# Nanobody replacements against a YCII-related protein

The target is a YCII-related domain-containing protein from Bacillota.

Target sequence: MLFMLIVKASKNSEAGNLPPVELMQAMTQFNENLVQAGVRIMARGLHPSSNALRISYPIAGGEPVIMEGPFSEPKDLIAGFILIDVQSKEEAVYWAKRMPDPQGYGEGEIELRQVF

Starting nanobody, numbered sequentially along the chain: QVQLVESGGGSVQAGGSLRLSCAASGSVSSFAAMGWFRQAPGKEREGVAALLTLDGSTYYANSVKGRFTVSLDNAKNTVYLQMNSLKPEDTALYYCAATHWYWGAIFLAEDYDYWGQGTQVTVSA

Modelled complex:
């Protein structure tokens, strides 16, 4: 079963500011644990939204609307993701609960989503 | 375009020392991590030593702790691997690697974006 651990952007990550070093070290260890368990498929960070485009379709059958970043609502943005292959949703939740704070500064948020 | 160029490899007798260098094109502060990997014939590529560029925190494989030292010279855009008390099992092709990905596992080769061509280290008994 494929699940994605989605790291939400923060004000600090959008500004290019790194988390506290202790959290970076904890995340390194978490990723090593996922690999040791054989469940990590891939992980990548994303550039801040200043490099991004948003393409919306506000009118059915109409033209798309293209907006260039940066975007103002970090919780609507993704800073990175980890794709895992696990045996159950309960196992995915187990790993999600053990993920360290990916952002620090009281700004961290992750979302666990099942992949088709 | 990022380029990493290793140098300083060679042949040495057991107990000897070598210093590897990795010159980066551009500023090394643009990376989140830099490190050294090695691959012996018929074996998988393994992490040896790495550092976080933000604060200089270092990481070592258990097989090299106390013998190898990784360091960074920002002014020269160069990462070093000082290898002391070399053993025949340290014989390998040594690669410099770097990544912008700061949430990756420090010793997973797949988490590194850029690679040098490698420099051979041979340790004779």
């Amino acid at each position: 079963m494929l699940f994605m651990l989605i790291v939400k952007a923060s004000k600090n990550s959008e500004a290019g500011n790194l988390p506290p070093v202790e959290l970076m070290q904890a995340m390194t260890q978490f990723n090593e644990n996922l690999v040791q368990a054989g469940v990590r498929i891939m992980a990548r960070g994303l550039h801040p939204s200043s490099n991004a485009l948003r393409i919306s379709y506000p009118i059915a059958g109409g033209e798309p609307v293209i907006m260039e970043g940066p975007f103002s609502e970090p919780k609507d943005l993704i800073a990175g993701f980890i794709l895992i292959d696990v045996q159950s949703k309960e196992e995915a939740v187990y790993w999600a609960k053990r993920m360290p704070d990916p952002q620090g500064y009281g700004e961290g948020e992750i979302e666990l989503r099942q992949v088709f | 375009q990022v380029q990493l160029v290793e140098s300083g490899g060679g042949s040495v007798q057991a107990g000897g020392s070598l210093r590897l260098s990795c010159a980066a094109s551009g500023s090394v502060s643009s990376f989140a991590a830099m490190g050294w990997f090695r691959q012996a014939p018929g074996k998988e590529r393994e992490g040896v030593a790495a550092l976080l560029t933000l604060d200089g925190s270092t990481y070592y494989a258990n097989s090299v702790k106390g013998r190898f030292t990784v360091s960074l010279d920002n002014a020269k855009n160069t990462v070093y691997l000082q290898m002391n008390s070399l053993k025949p099992e340290d014989t390998a092709l040594y690669y410099c690697a770097a990544t912008h990905w700061y949430w990756g596992a420090i010793f997973l080769a797949e988490d590194y974006d850029y690679w040098g061509q490698g420099t051979q280290v041979t340790v004779s008994a």

Every structure and binding outcome here is computed, not measured.

## L52I/L54N/D111T/D113E

L52I/L54N/D111T/D113E is predicted to bind worse than the starting design. In that parent, CDR2 Leu54 rests against target Leu18 and CDR3 Asp111 forms a salt bridge with target Arg40, while Leu52 and Asp113 only graze the surface. The mutant cannot be placed reliably, but losing a hydrophobic contact and a charge pair plausibly hurts.

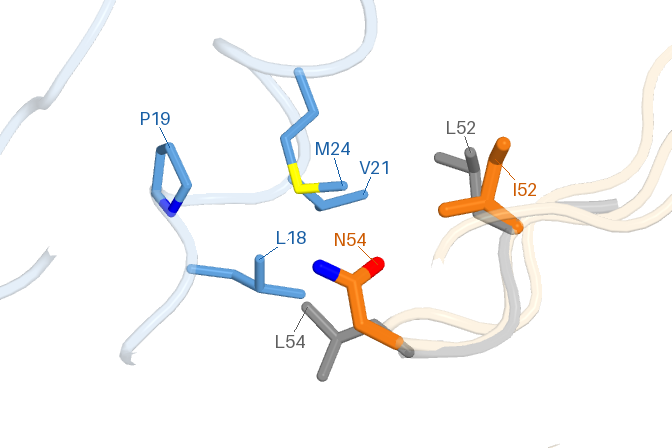
L54N/L52I overlaid on the parent's pose near target Leu18, Val21 and Met24, with old side chains gray, new ones orange and target residues blue. Throughout, dashed lines are the polar contacts of just the one model drawn; the text goes by what most predictions agree on, which may be fewer bonds.

## I106G/F107H

I106G/F107H, in CDR3, is expected to leave affinity about unchanged. Glycine gives up most of Ile106's contact with target Thr28, and binder Ala105 leaves target Glu32, but His107 gains a hydrogen bond to that glutamate. These changes may offset each other, and the parent stays.

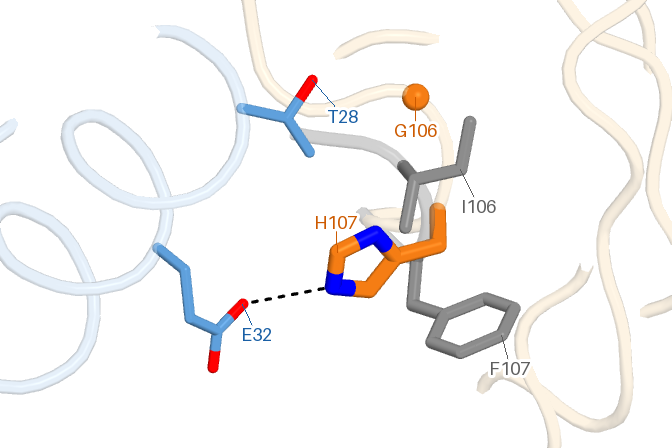
I106G/F107H beside target Thr28 and Glu32.

## L108P/D113N

L108P/D113N is expected to reduce affinity, and its binding mode is uncertain. Proline removes the leucine lying against target Val35 and may distort CDR3, while Asn113 gives up a negative charge near target Arg44.

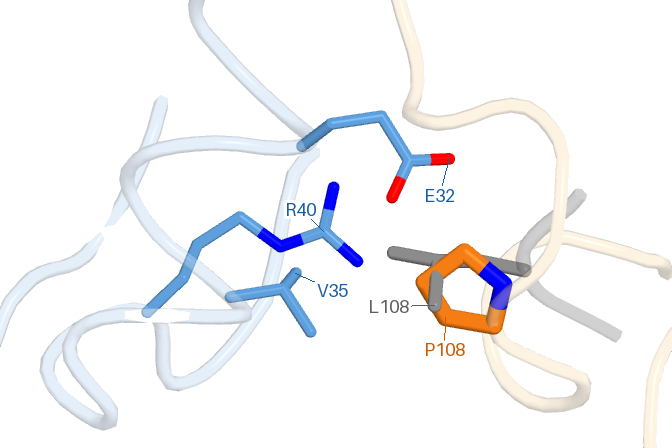
L108P near target Glu32, Val35 and Arg40.

## S57T/E110W/D111E

The S57T/E110W/D111E mutant is expected to be a weaker binder, with no dependable model of the complex. Ser57 only skims target Val21 and Gln25, whereas Glu110 and Asp111 both pair with target Arg40. Removing one acid and lengthening the other may disrupt that arrangement.

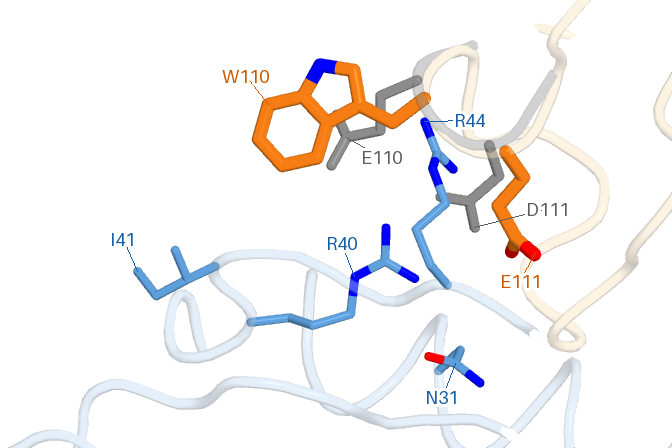
E110W/D111E overlaid on the parent's pose near target Arg40 and Arg44.

## G104H/I106K/E110L/D113Q

G104H/I106K/E110L/D113Q is predicted to bind about as well as the parent, which is retained. His104 loses glycine's backbone hydrogen bond to target Thr28, Leu110 loses the Arg40 salt bridge, and binder Ala105, Leu108 and Gln113 shed contacts. In apparent compensation, the Lys106 and Leu110 backbones bond to target Glu32 and Arg44 respectively, and binder Asp111 pairs with Arg44.

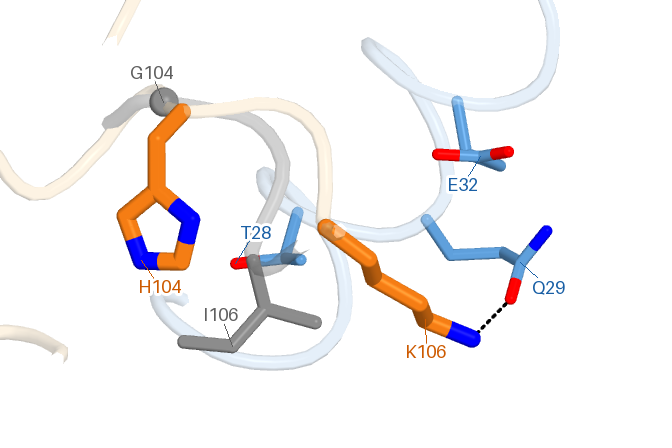
I106K/G104H near target Thr28, Gln29 and Glu32.

## L54F/Y102R

With L54F/Y102R, predicted affinity holds steady and the parent stays. Position 54 trades target Leu18 for Met24. Arg102 keeps tyrosine's contact with target Leu18 but not Pro19, and the binder's Ile106 backbone bonds to target Glu32. Contacts move without evident benefit.

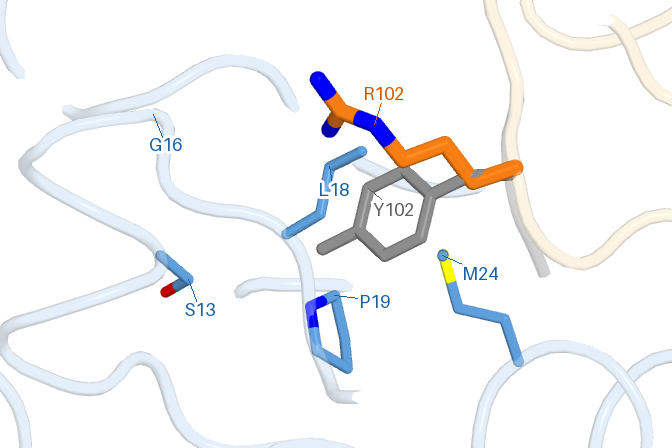
Y102R near target Leu18, Pro19 and Met24.

## L52F/W103I/L108I/D113F

L52F/W103I/L108I/D113F is expected to enhance affinity and becomes the parent. Phe52 lies against target Met24 and Gln25, where leucine made only glancing contact. Trp103 touched target Met27 and Pro102 and bonded to Asn31 through its backbone; Ile103 instead meets Met27 and the strand residues Val7 and Ile82, a hydrophobic group that may suit a compact, branched side chain.

Ile108 shifts from target Val35 to Arg40, and Phe113 leans on target Arg44. No single replacement can be credited.

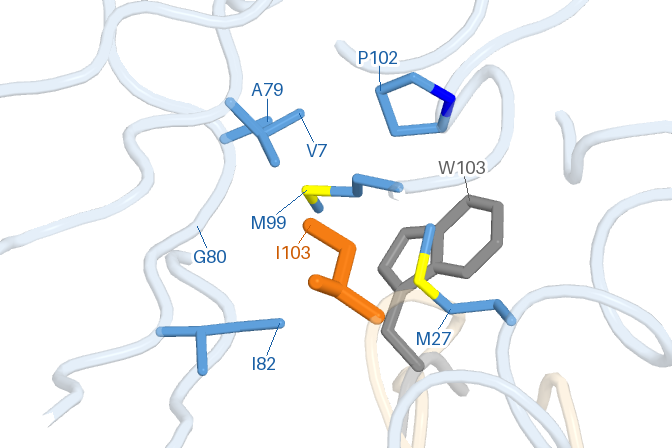
W103I among target Val7, Met27, Ile82 and Pro102.

## L54G/F107L

L54G/F107L is predicted to bind better, and both replacements carry forward. Leu54 by now only brushes target Pro19 and Val21, and neither Gly54 nor either residue at 107 keeps a consistent hold on the target. The contacts do not explain the gain.

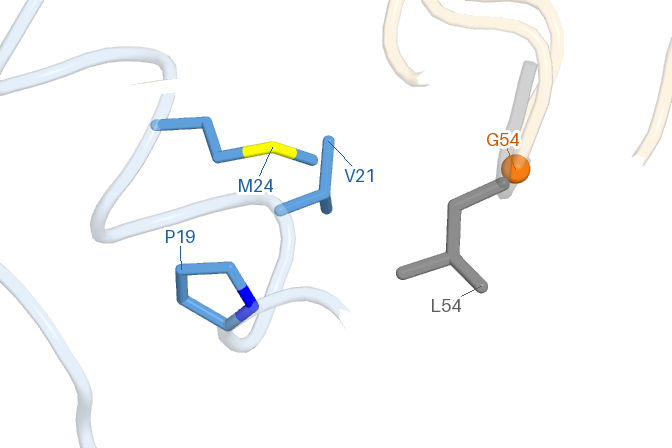
L54G near target Pro19, Val21 and Met24.

## A32I/F52L

A32I/F52L is expected to be a much weaker binder, and no trustworthy pose emerges. CDR1 Ala32 already touches target Leu18, so isoleucine may crowd it. Leu52 removes the ring covering target Met24 and Gln25.

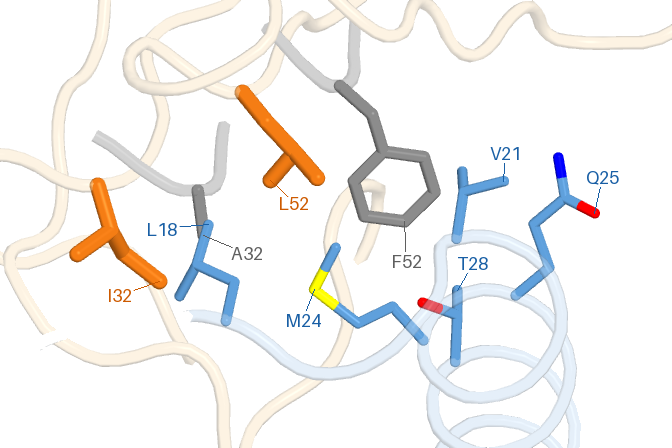
F52L/A32I near target Leu18, Met24 and Gln25.

## Y102L/I108R/F113D

Y102L/I108R/F113D is expected to be a stronger binder and takes over as parent. Arg108 keeps isoleucine's current contact with target Val35 and adds a salt bridge to Glu32. The restored Asp113 pairs with target Arg44, which phenylalanine merely touched. Binder Asp55 and Ser57 replace Tyr59 in hydrogen bonding to target Gln25.

Leu102 only grazes target Met27 and Thr28, giving up tyrosine's contacts with Leu18, Pro19, Met24 and Gln103. The new charge pairs may outweigh that loss, or the smaller residue may let binder Trp101 settle against Pro19, which it now reaches.

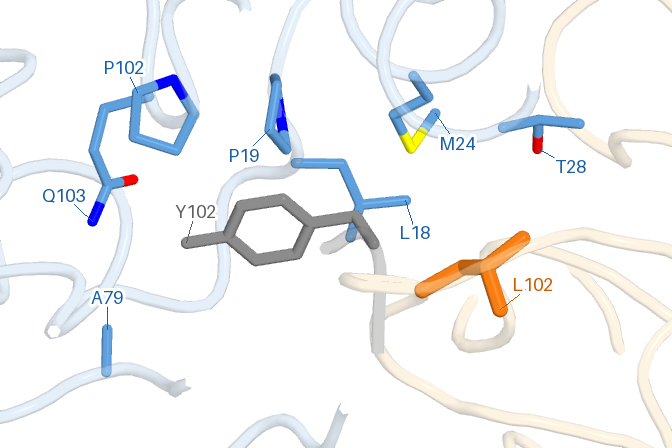
Y102L near target Leu18, Pro19, Met24 and Gln103.

## I103K/R108S

I103K/R108S is predicted to bind far worse, with its position on the target unresolved. Lysine puts a positive charge where Ile103 contacts target Ile82 and the likewise positive Arg44. Ser108 is too short to reproduce arginine's bridge to target Glu32. Either could be costly.

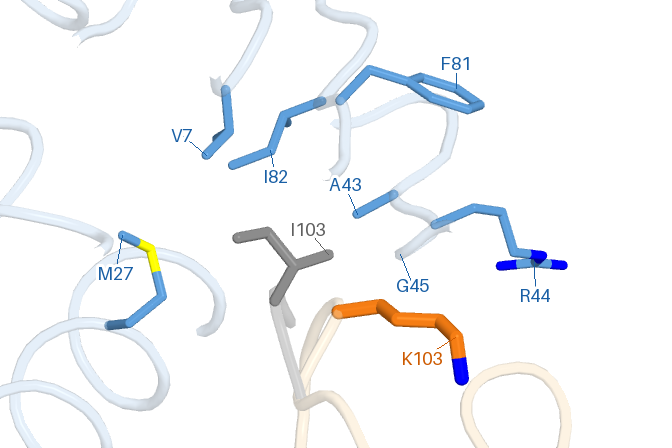
I103K near target Val7, Arg44 and Ile82.

## A105I/Y112G

A105I/Y112G is expected to reduce affinity sharply. Ala105 fits against target Thr28 and Glu32, whereas Ile105 meets Asn31, Glu32 and Arg40. The backbone hydrogen bonds from binder Gly104 to Asn31 and Ile106 to Thr28 disappear, suggesting that the extra bulk displaces the loop. Gly112 loses only a faint contact with target Arg44, but may also loosen CDR3.

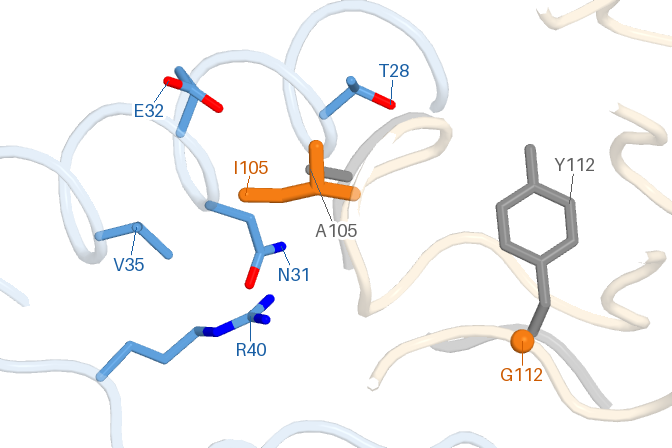
A105I/Y112G with target Thr28, Asn31, Glu32 and Arg40.

## F52Y/Y59L

F52Y/Y59L is expected to enhance affinity and is adopted. Tyr52 keeps the ring against target Met24 and Gln25, extends to Val21 and hydrogen bonds to Thr28, so its hydroxyl appears to suit this partly polar helix face. Position 59 stays peripheral, and its share of the gain is unknown.

Binder Trp101 gains a hydrogen bond to the target Ala79 backbone, while Asp55 loses its bond to target Gln25 and the Ile106 side chain leaves Thr28.

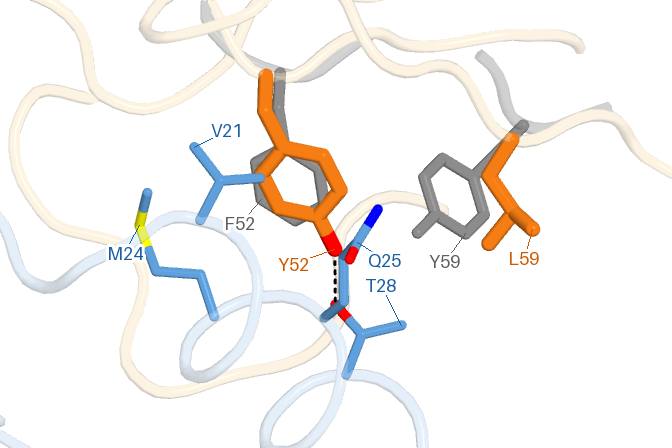
F52Y/Y59L beside target Val21, Met24, Gln25 and Thr28.

## G104P/E110D

Predicted binding is far worse for G104P/E110D, which yields no reliable complex. Gly104 bonds to target Asn31 through its backbone, which proline would constrain and deprive of its amide hydrogen. Asp110 keeps glutamate's charge but may fall short of target Arg40.

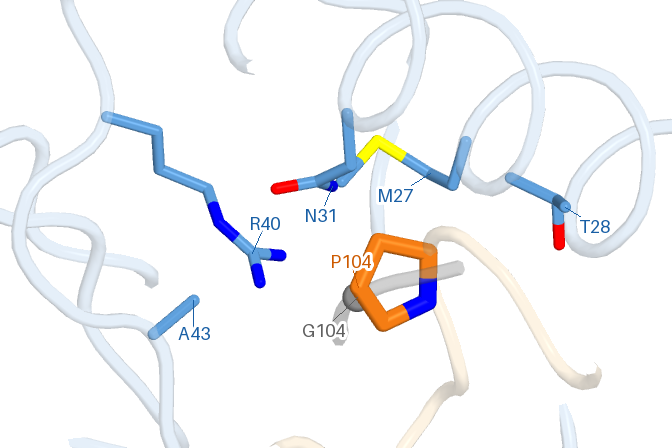
G104P near target Met27, Thr28 and Asn31.

## G54L/G104N

G54L/G104N is expected to be a much weaker binder, and its pose is undetermined. Leucine returns bulk near target Val21, and asparagine adds a side chain where Gly104 bonds to target Asn31. The current loop may need glycine at 104, although the starting design accepted histidine there amid other changes.

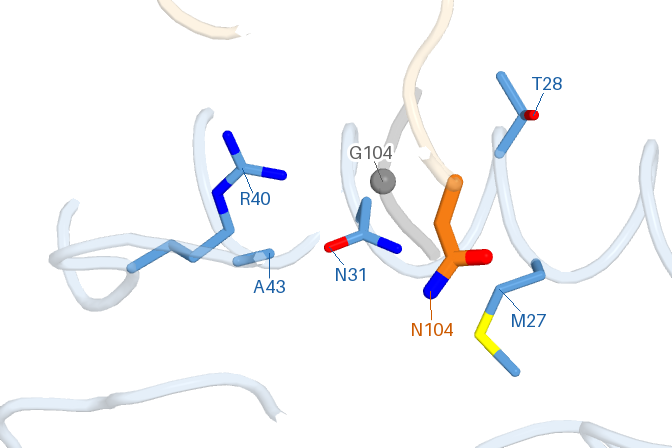
G104N near target Thr28, Asn31 and Arg40.

## D55N/Y112R

D55N/Y112R is predicted to bind much like the parent, which remains in place. Asn55 touches target Val21 as aspartate does, and Arg112, like tyrosine, just reaches target Arg44. Charge seems to matter little at these positions.

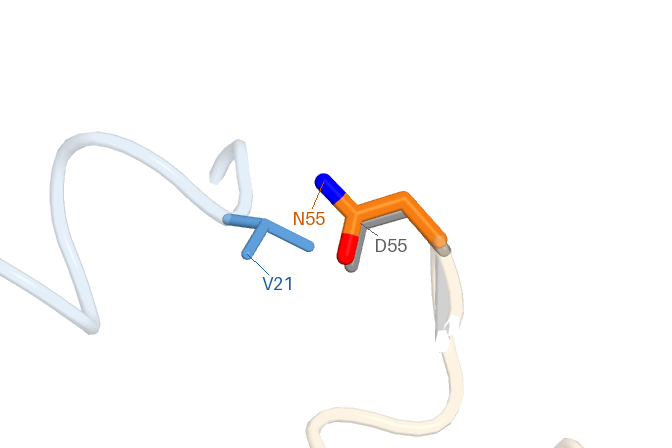
D55N beside target Val21.

## Y52F/W101F/I103W/R108L

Y52F/W101F/I103W/R108L is expected to reduce affinity greatly. Phe52 loses the hydrogen bond to target Thr28, and Leu108 keeps target Val35 but loses the Glu32 salt bridge. Phe101 lies along target Ala43 to Gly45, without tryptophan's bond to Ala79 or its reach to Ser13, Leu18, Pro19 and Gln103.

Trp103 leaves target Arg44 and Ile82 for Val7, Met27 and Ala79, and the binder's Gly104 bond switches from target Asn31 to Thr28. The added hydrophobic contacts apparently cannot make up for the lost polar ones.

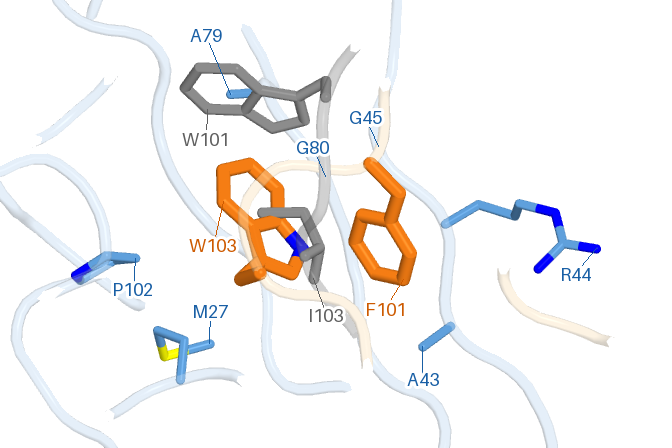
I103W/W101F near target Met27, Arg44, Gly45 and Ala79.

## G104S/A105P/Y112N

G104S/A105P/Y112N is predicted to bind much worse and cannot be positioned with confidence. Serine and proline may restrict the stretch where Gly104 and Ala105 follow target Thr28, Asn31 and Glu32. Asn112 replaces a residue with little target contact, though an effect on loop shape remains possible.

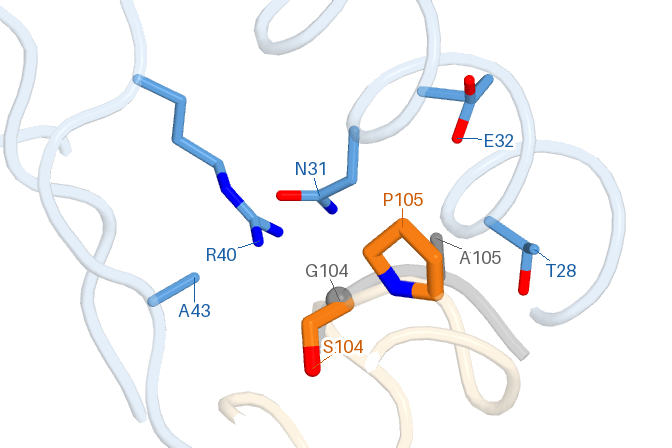
A105P/G104S near target Thr28, Asn31 and Glu32.

## The best design and what the target favors

The best design is the F52Y/Y59L mutant, which differs from the start by L52Y/L54G/Y59L/Y102L/W103I/F107L/L108R. It is predicted to bind far better than the start, and its interface is modelled with confidence.

Final sequence: QVQLVESGGGSVQAGGSLRLSCAASGSVSSFAAMGWFRQAPGKEREGVAALYTGDGSTLYANSVKGRFTVSLDNAKNTVYLQMNSLKPEDTALYYCAATHWLIGAILRAEDYDYWGQGTQVTVSA

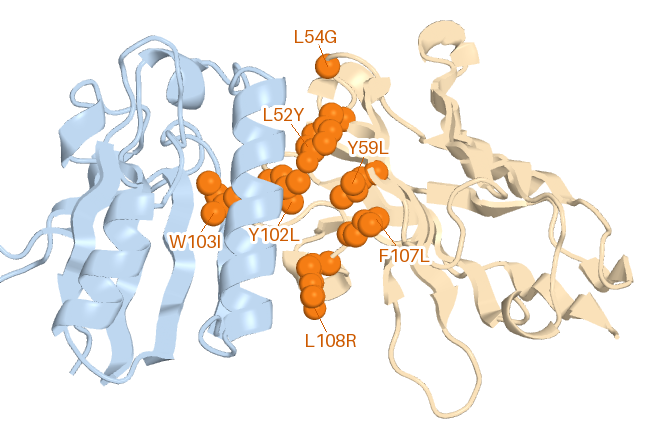
The final complex, with the target pale blue, the binder pale orange and side chains that differ from the start as orange spheres.

Because replacements came in groups, single-position preferences are inferences. The predictions favor aromatics that also hydrogen bond: binder Tyr52 over target Val21, Met24, Gln25 and Thr28, and Trp101 reaching target Leu18, Pro19 and the Ala79 backbone. Binder position 103 appears to suit a compact hydrophobe against target Gly80 and Ile82. Small Gly104 and Ala105 seem to let the CDR3 backbone bond to target Asn31 and Thr28.

The favored charges are complementary, with binder Arg108 facing target Glu32, Glu110 and Asp111 facing Arg40, and Asp113 facing Arg44. Binder positions 55 and 112 accept a change of charge. In the improved designs, the predictions argue against added bulk at binder positions 32, 54, 104 and 105, proline at 104 or 105, lysine or tryptophan at 103, and replacements that break these salt bridges.